# Reading a nanobody interface with a DUF4240 protein

The target is a DUF4240 domain-containing protein from Micromonosporaceae.

Target sequence: MGEATLSCSAVTVRSVDEYKFWGLIGECRQESGNNTELASRVLFRRLRTLDATGVTEFVRLWERARSRLSSWPVTDAACLLLGPVKEEDLCQIQDWIISYGRTAVERISADPDNLIDLAADAGNARAQWFDEFMTEAHIVVSGAWPLGYDPDGPEDLTGERADLRDPATAHRQFPRLAAFRHDHPERGLPELR

Starting nanobody, numbered sequentially along the chain: QVQLQESGGGLVQAGGSLRLSCTTSGHTSRSGYHSWFRQAPGEEREFVGAISFSEAYLDYADSVKGRFTISRDNAKNTFYLQMNSLKTEDTAVYYCAKADYFKLDNEESDPDYWGQGTQVTVSS

Here is the predicted structure of the unmutated complex.
Amino acid sequence: MGEATLSCSAVTVRSVDEYKFWGLIGECRQESGNNTELASRVLFRRLRTLDATGVTEFVRLWERARSRLSSWPVTDAACLLLGPVKEEDLCQIQDWIISYGRTAVERISADPDNLIDLAADAGNARAQWFDEFMTEAHIVVSGAWPLGYDPDGPEDLTGERADLRDPATAHRQFPRLAAFRHDHPERGLPELR
Amino acid sequence: QVQLQESGGGLVQAGGSLRLSCTTSGHTSRSGYHSWFRQAPGEEREFVGAISFSEAYLDYADSVKGRFTISRDNAKNTFYLQMNSLKTEDTAVYYCAKADYFKLDNEESDPDYWGQGTQVTVSS
């Protein structure tokens, strides 16, 4: 079980792979002119220029980013911003966040109230196809189904679910999102699971 | 669990047109191939055509090329077969199907999910 996470060579390899990973995501956002749906199509084109090892590593890093966002606080934040969130939409919403790059994922995973920073693009949270284009590119380039991918199973969420029907809880845990929801009452309560 | 449901089958005169729809529901990636197959009585199931999510990968059986068109509407999670210039030989039960990948074994890949089928009958 020992963890050699801080060996010089291991850190160097992860930094290089993560640098290229986030760099490509940033380039897709830039080339699309900050258009979230178009960025997913740009990613499809870019991934098909990689070799099989490169696409496989990209997909693994994307799944790692999803895992960082797979928590009840992030999911609760999404419910406050986007209204009712169905279980089947969760990965798509995570992909939407990831498409904004490393800083967005780091800030939102560390403090999910920062999801408010994406509010102007909330309409596109469920209107982009990163998973589908990435998966197709991986299959085409590598000839194989992505390792570790399970389209049938939602990931168990970490942390504690907040009672968002209690305004004091929402305001305490998500002050900016709670204020946003108060100013946009048409959004309703999060969908119960 | 993925569910596929066909609609749009029916009776049509030879030379006519018909459009089949297939709606996909359930927890699955939209990637991979959506395909149409057909089966006439007493015959083996026949591949009709397939389309990938991106639409970059599209294939048709020789018997329907130029007459049938597969398309998809990703926002509606719906997949279509437009059938033109229908012949009596096109009479069959039509199935929509989904494969989540390219199978790499050299056995022909069977789709992972199938609809219940819709009858198309082309009268002379």
């Amino acid at each position: 079980m020992g963890e050699a996470t801080l060996s010089c060579s291991a850190v160097t390899v992860r930094s290089v792979d993560e640098y290229k990973f986030w760099g490509l995501i940033g380039e897709c956002r830039q080339e699309s002119g900050n258009n979230t749906e178009l960025a997913s199509r740009v990613l499809f084109r870019r991934l098909r220029t990689l070799d099989a090892t490169g696409v496989t590593e990209f997909v693994r890093l994307w799944e790692r980013a999803r895992s960082r966002l797979s928590s009840w606080p992030v999911t609760d934040a999404a419910c406050l911003l986007l209204g009712p969130v169905k279980e089947e939409d969760l990965c798509q919403i995570q992909d939407w966040i990831i498409s904004y790059g490393r800083t967005a994922v780091e800030r939102i995973s560390a403090d999910p109230d920062n999801l408010i920073d994406l509010a102007a693009d909330a309409g596109n949270a469920r209107a982009q196809w990163f998973d589908e284009f990435m998966t197709e590119a991986h299959i085409v380039v590598s000839g194989a189904w992505p390792l570790g991918y399970d389209p049938d199973g939602p990931e168990d969420l970490t942390g504690e679910r907040a009672d968002l029907r209690d305004p004091a809880t929402a305001h305490r845990q998500f002050p900016r999102l709670a204020a946003f929801r108060h100013d946009h009452p048409e959004r309703g309560l999060p969908e119960l699971r | 669990q993925v569910q596929l449901q066909e609609s749009g089958g029916g009776l049509v005169q030879a030379g006519g047109s018909l459009r089949l729809s297939c709606t996909t529901s359930g927890h699955t990636s939209r990637s991979g191939y959506h395909s149409w197959f057909r089966q006439a009585p007493g015959e083996e199931r026949e591949f009709v055509g397939a389309i990938s999510f991106s639409e970059a990968y599209l294939d048709y059986a020789d018997s329907v090329k130029g007459r049938f068109t597969i398309s998809r509407d990703n926002a509606k999670n719906t997949f279509y077969l437009q059938m033109n210039s229908l012949k009596t030989e096109d009479t069959a039960v039509y199935y929509c199907a989904k494969a989540d990948y390219f199978k790499l074994d050299n056995e022909e890949s069977d789709p992972d999910y199938w609809g219940q089928g819709t009858q198309v009958t082309v009268s002379s």

All structures and outcomes are computed rather than measured, with each change in binding reflecting how a structure prediction model rates that variant's interface.

## CDR1 and the target surface around Pro151 and Glu132

What does Thr28Lys do in the binder's CDR1? The modelled interface improves. Thr28 has no consistent contact with the target, whereas Lys28 lies against target Pro151 and hydrogen-bonds to its backbone. The longer side chain probably helps by reaching this loop, although binder Ser31 loses its packing against target Thr135. This design becomes the reference, the best so far, on which further substitutions are made.

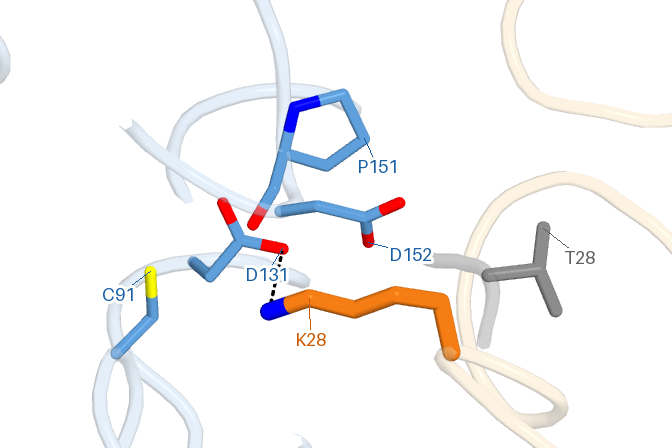
Thr28Lys beside target Cys91, Asp131, Pro151 and Asp152, with the old side chain in gray, the new one in orange and target residues in blue. The close-ups each come from a single predicted structure, whose polar contacts are dashed; the text goes by what most predictions agree on, which may be fewer bonds.

What happens when Arg30Tyr is paired with Phe53Ile in CDR2? The modelled interface deteriorates sharply. In the reference, both binder residues rest against target Trp129 and Glu132, and Phe53 also meets target Phe133 and Glu136. The new design cannot be placed on the target with confidence, and it does not tell us how much each substitution costs.

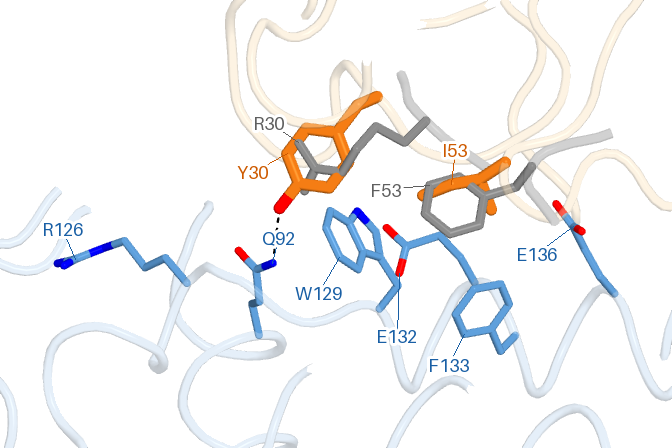
Arg30Tyr and Phe53Ile, with target residues including Trp129, Glu132, Phe133 and Glu136.

How does a ring at position 30 fare by itself, as Arg30Phe? The modelled interface deteriorates. Arg30 lies against target Trp129 and Glu132, but Phe30 finds no lasting partner. The binder shifts, and a new hydrogen bond from its His27 to the backbone of target Glu88 does not make up the difference. A long, positive side chain seems better suited to this aromatic and acidic patch.

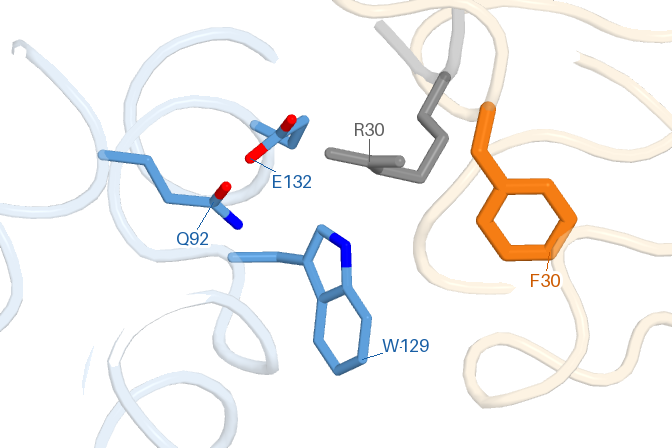
Arg30Phe beside target Gln92, Trp129 and Glu132.

## CDR2, CDR3 and the surface from target Phe133 to Trp145

Suppose the binder takes Ser52Glu in CDR2 and Tyr101Pro in CDR3: what follows? A large deterioration of the modelled interface. In the reference, Ser52 hydrogen-bonds to target Glu136, and Tyr101 sits against target Trp145 and Pro151. With the substitutions, no reliable pose emerges. Glutamate may repel Glu136, and proline removes an aromatic ring while constraining the backbone, but the two effects cannot be separated.

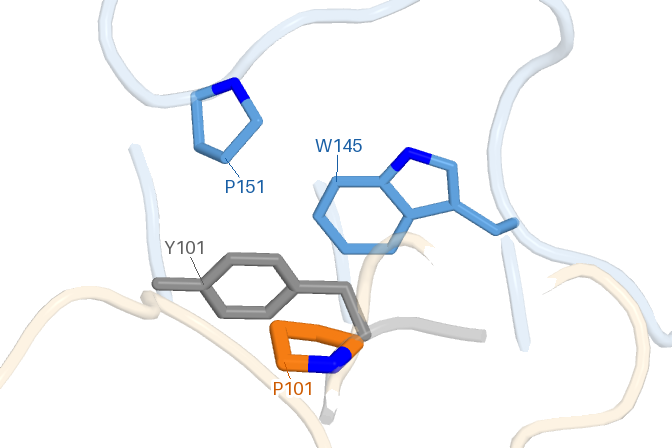
Tyr101Pro near target Trp145 and Pro151, with the variant laid onto the earlier design's pose.

What about Phe53Val alone? The modelled interface deteriorates severely. Phe53 fits against target Trp129, Glu132 and Phe133 and makes a backbone hydrogen bond to target Glu136, while the valine design has no dependable placement. Valine is also hydrophobic, so the site probably needs the reach and flat face of the ring.

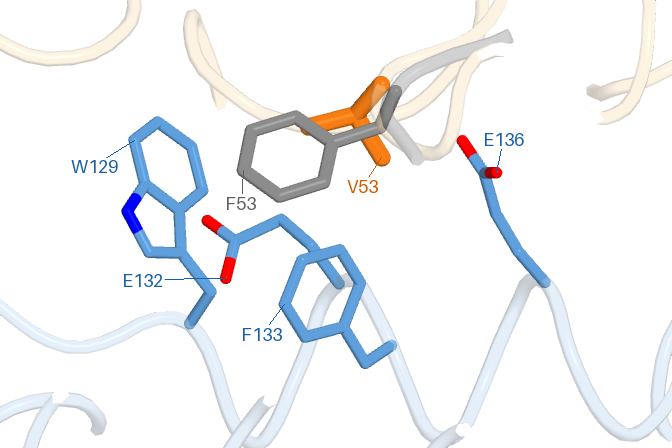
Phe53Val with target Trp129, Glu132, Phe133 and Glu136.

Next door, what does Ser54Ile do? Here the modelled interface deteriorates. Ser54 touches target Phe44 and Phe133 and hydrogen-bonds to target Glu136 through both backbone and side chain. Isoleucine packs more widely but keeps only the backbone bond. As the pose shifts, binder Arg30 leaves target Trp129 and binder Phe53 leaves Phe133. Both the missing hydroxyl and the added bulk may matter.

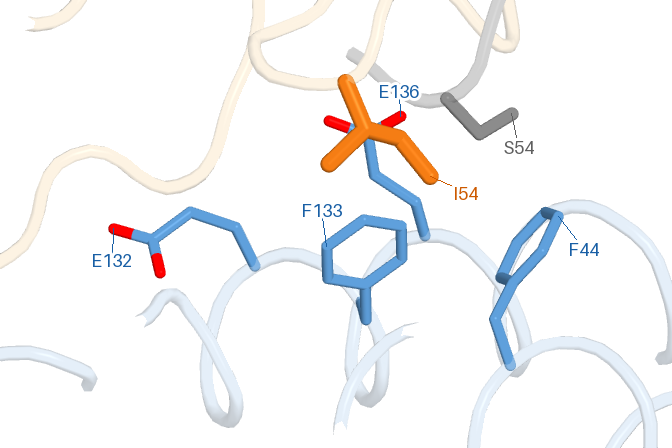
Ser54Ile among target Phe44, Glu132, Phe133 and Glu136.

And if a hydroxyl is removed in CDR3, with Tyr101Phe? The modelled interface improves greatly. Tyr101 contacts target Trp145 and Pro151, while Phe101 keeps only Trp145. In the shifted pose, binder His27 gains target Gly153 and Pro154, binder Lys28 trades packing on Pro151 for target Asp131, and binder Phe102 eases off Trp145. The less polar ring may let the binder settle differently, though its own contacts do not explain so large a gain. The reference now carries Thr28Lys and Tyr101Phe.

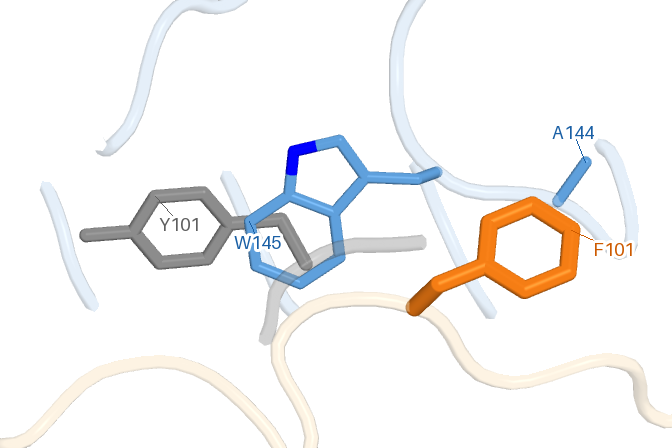
Tyr101Phe by target Ala144 and Trp145, with the old binder laid onto the new pose.

## CDR1 near target Glu88, Asp131 and the Pro151 loop

How does the binder respond to exchanging one ring for another, His27Phe? Its modelled interface deteriorates markedly. His27 nestles against target Cys91, Pro151, Gly153 and Pro154, whereas Phe27 holds no stable contact. The binder moves, and its Lys28 loses a salt bridge to target Asp131. Histidine's smaller size or its polarity may be what fits here.

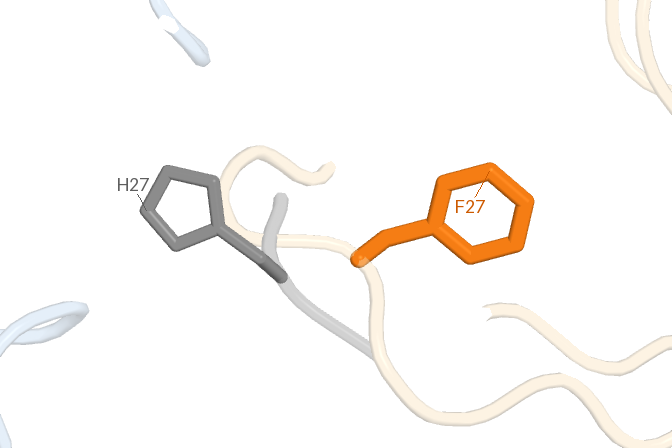
His27Phe, with the old binder laid onto the new pose and no target residue near enough to draw.

What comes of Arg30Lys together with Gly32Tyr? The modelled interface deteriorates. Lys30 forms salt bridges with target Asp131 and Glu132 but lacks arginine's contact with target Trp129. Gly32 only grazes target Thr135 and Trp145, while Tyr32 packs against them and Glu132 and hydrogen-bonds to Asp131. These local gains may be outweighed by a shift that takes binder His27 off target Gly153 and Pro154. Neither substitution can be singled out.

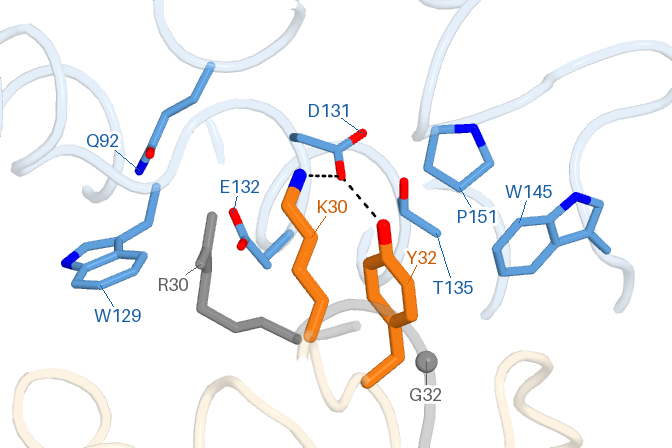
Arg30Lys and Gly32Tyr, with target residues including Trp129, Asp131, Glu132, Thr135 and Trp145.

Where does Gly26Tyr lead? To a steep deterioration of the modelled interface. Tyrosine, like glycine, merely brushes target Glu88. The pose changes, however, and despite some new contacts, binder His27 loses target Gly153 and Pro154 and binder Lys28 stops packing against target Asp131. Glycine may permit a loop shape that a residue with a side chain disfavors.

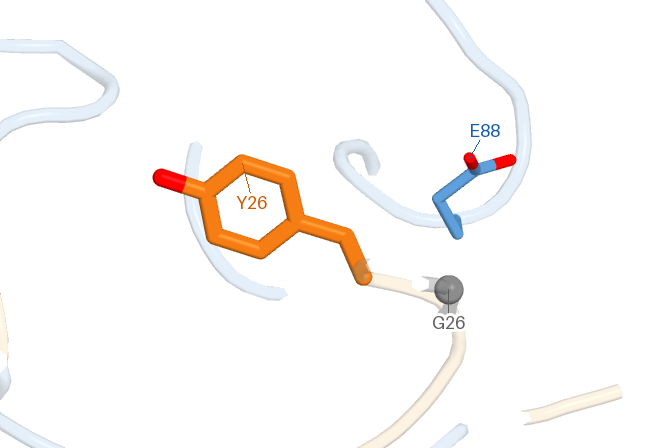
Gly26Tyr near target Glu88, with the old binder laid onto the new pose.

What if position 31 turns hydrophobic, with Ser31Ile? The modelled interface deteriorates. Ser31 hydrogen-bonds to target Asp131 and touches target Thr135. Ile31 keeps Thr135 and adds target Glu132 and Trp145, but its side chain cannot make that bond, and binder Lys28 also loses its packing against Asp131. Extra surface appears to be a poor trade for a polar partner to this aspartate.

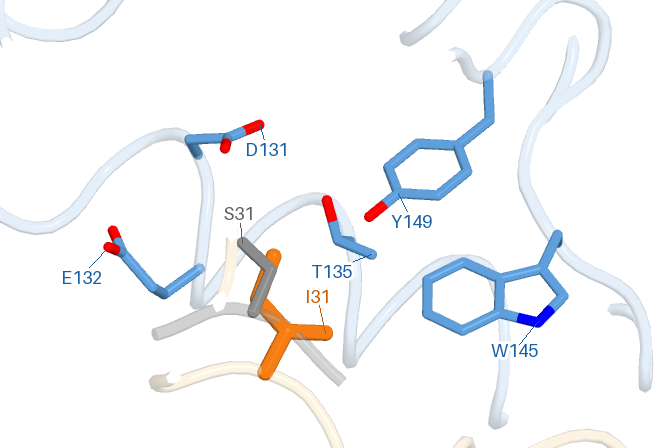
Ser31Ile with target Asp131, Glu132, Thr135, Trp145 and Tyr149.

## CDR2 on the target's Glu136 helix

What does the small, polar side chain of Phe53Thr bring? The modelled interface deteriorates strongly. Thr53 retains the ring's target partners, Trp129, Glu132, Phe133 and Glu136, so their identity alone does not explain the result. Threonine presumably covers them less fully, and the binder shifts, giving up CDR1 packing against target Asp131, Gly153 and Pro154.

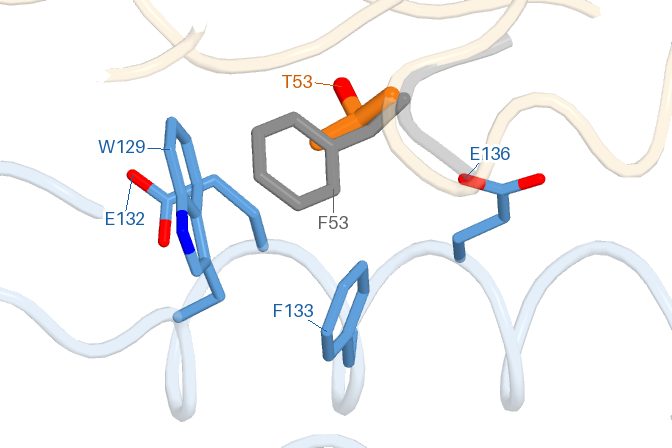
Phe53Thr against target Trp129, Glu132, Phe133 and Glu136.

How do His27Phe and Ser54Leu behave together? The modelled interface deteriorates by a wide margin. Phe27 abandons histidine's partners and only skims target Glu88. Leu54 keeps the backbone bond to target Glu136 but loses serine's side-chain bond and its contact with target Phe44. Since His27Phe is very costly alone, leucine's share is uncertain.

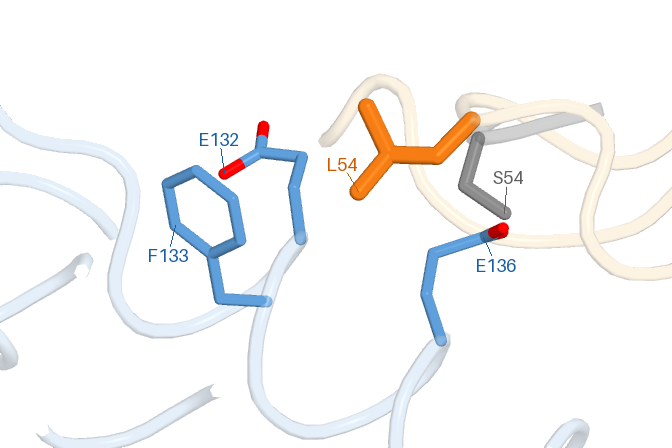
Ser54Leu by target Glu132, Phe133 and Glu136, with the old binder laid onto the new pose.

## CDR3 and CDR1 along the target's loops

What is the effect of Phe102Ser in CDR3? The modelled interface deteriorates. Phe102 makes only glancing contact with target Ile139 and Trp145, and Ser102 actually packs against Trp145. Yet the pose moves, and binder His27 parts from target Gly153 and Pro154. The ring may help indirectly by positioning the binder's loops.

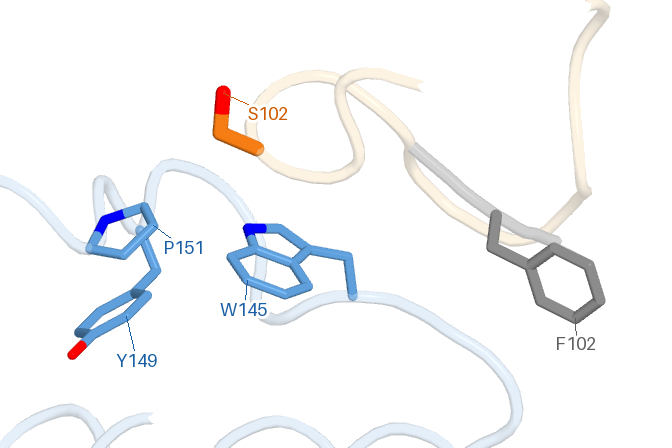
Phe102Ser near target Trp145, Tyr149 and Pro151, with the old binder laid onto the new pose.

What about adding a charge to CDR1 with Gly26Glu? The modelled interface deteriorates greatly. Glu26 lacks even glycine's faint contact with target Glu88, and binder His27 and Lys28 lose packing as they do with Gly26Tyr. Repulsion from the acidic surface could contribute, but similar results from two such different side chains suggest a need for glycine itself.

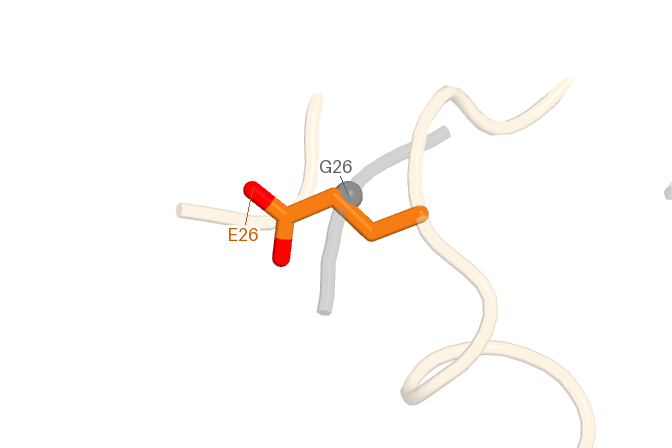
Gly26Glu, with the old binder laid onto the new pose and no target residue close enough to show.

What happens with Ser31His in CDR1 and Asp105Pro in CDR3? The modelled interface improves, and both substitutions join the reference. His31 preserves serine's hydrogen bond to target Asp131 and exchanges packing on target Thr135 for Glu132, Trp145 and Pro151. As the pose adjusts, binder Lys28 gains a salt bridge to target Asp152, and binder Ala56 meets target Phe44. Binder His27 loses target Gly153 and Pro154, so those contacts appear dispensable. Histidine plausibly helps by combining polarity with packing. Position 105 has no persistent target contact before or after, but proline could stiffen CDR3, so the credit stays with the pair.

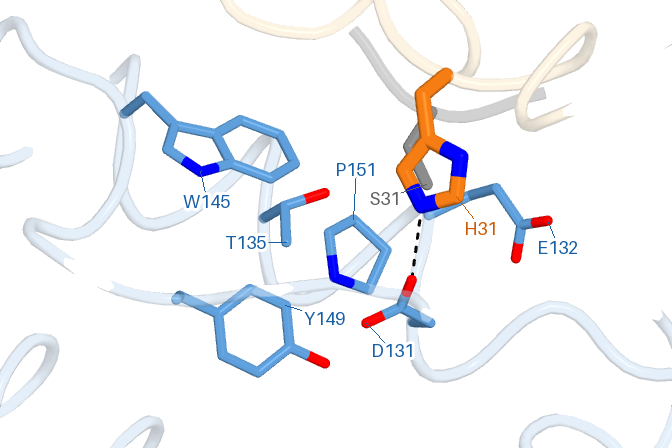
Ser31His among target Asp131, Glu132, Thr135, Trp145, Tyr149 and Pro151.

## The whole interface

The best design carries Thr28Lys, Ser31His, Tyr101Phe and Asp105Pro. Its interface is confidently predicted and, as modelled, greatly improved over the start.

Its sequence: QVQLQESGGGLVQAGGSLRLSCTTSGHKSRHGYHSWFRQAPGEEREFVGAISFSEAYLDYADSVKGRFTISRDNAKNTFYLQMNSLKTEDTAVYYCAKADFFKLPNEESDPDYWGQGTQVTVSS

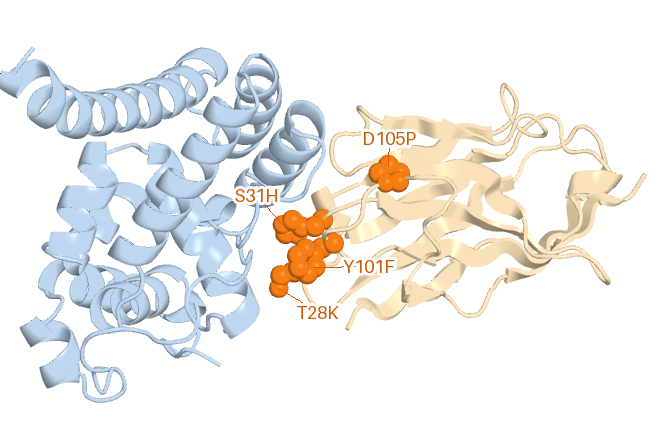
The final complex, with the target in pale blue, the binder in pale orange and side chains that differ from the start as orange spheres.

So what does this target want from a binder? In CDR2, the predictions favor an aromatic Phe53 against target Trp129, Glu132 and Phe133, flanked by Ser52 and Ser54, whose small hydroxyl side chains bond to target Glu136.

In CDR1, they favor polar and positive side chains that also pack: His27 and Lys28 at target Asp152, Arg30 across target Trp129 and Glu132, and a hydrogen-bonding residue such as His31 at target Asp131. In CDR3, they favor hydrophobic side chains, with Phe101 and Phe102 on target Trp145 and Leu104 beside target Ile139.

The predictions argue against shrinking binder Phe53 or Phe102, replacing Gly26, putting phenylalanine at 27 or 30, and trading the hydrogen bonds at 31 or 54 for aliphatic bulk.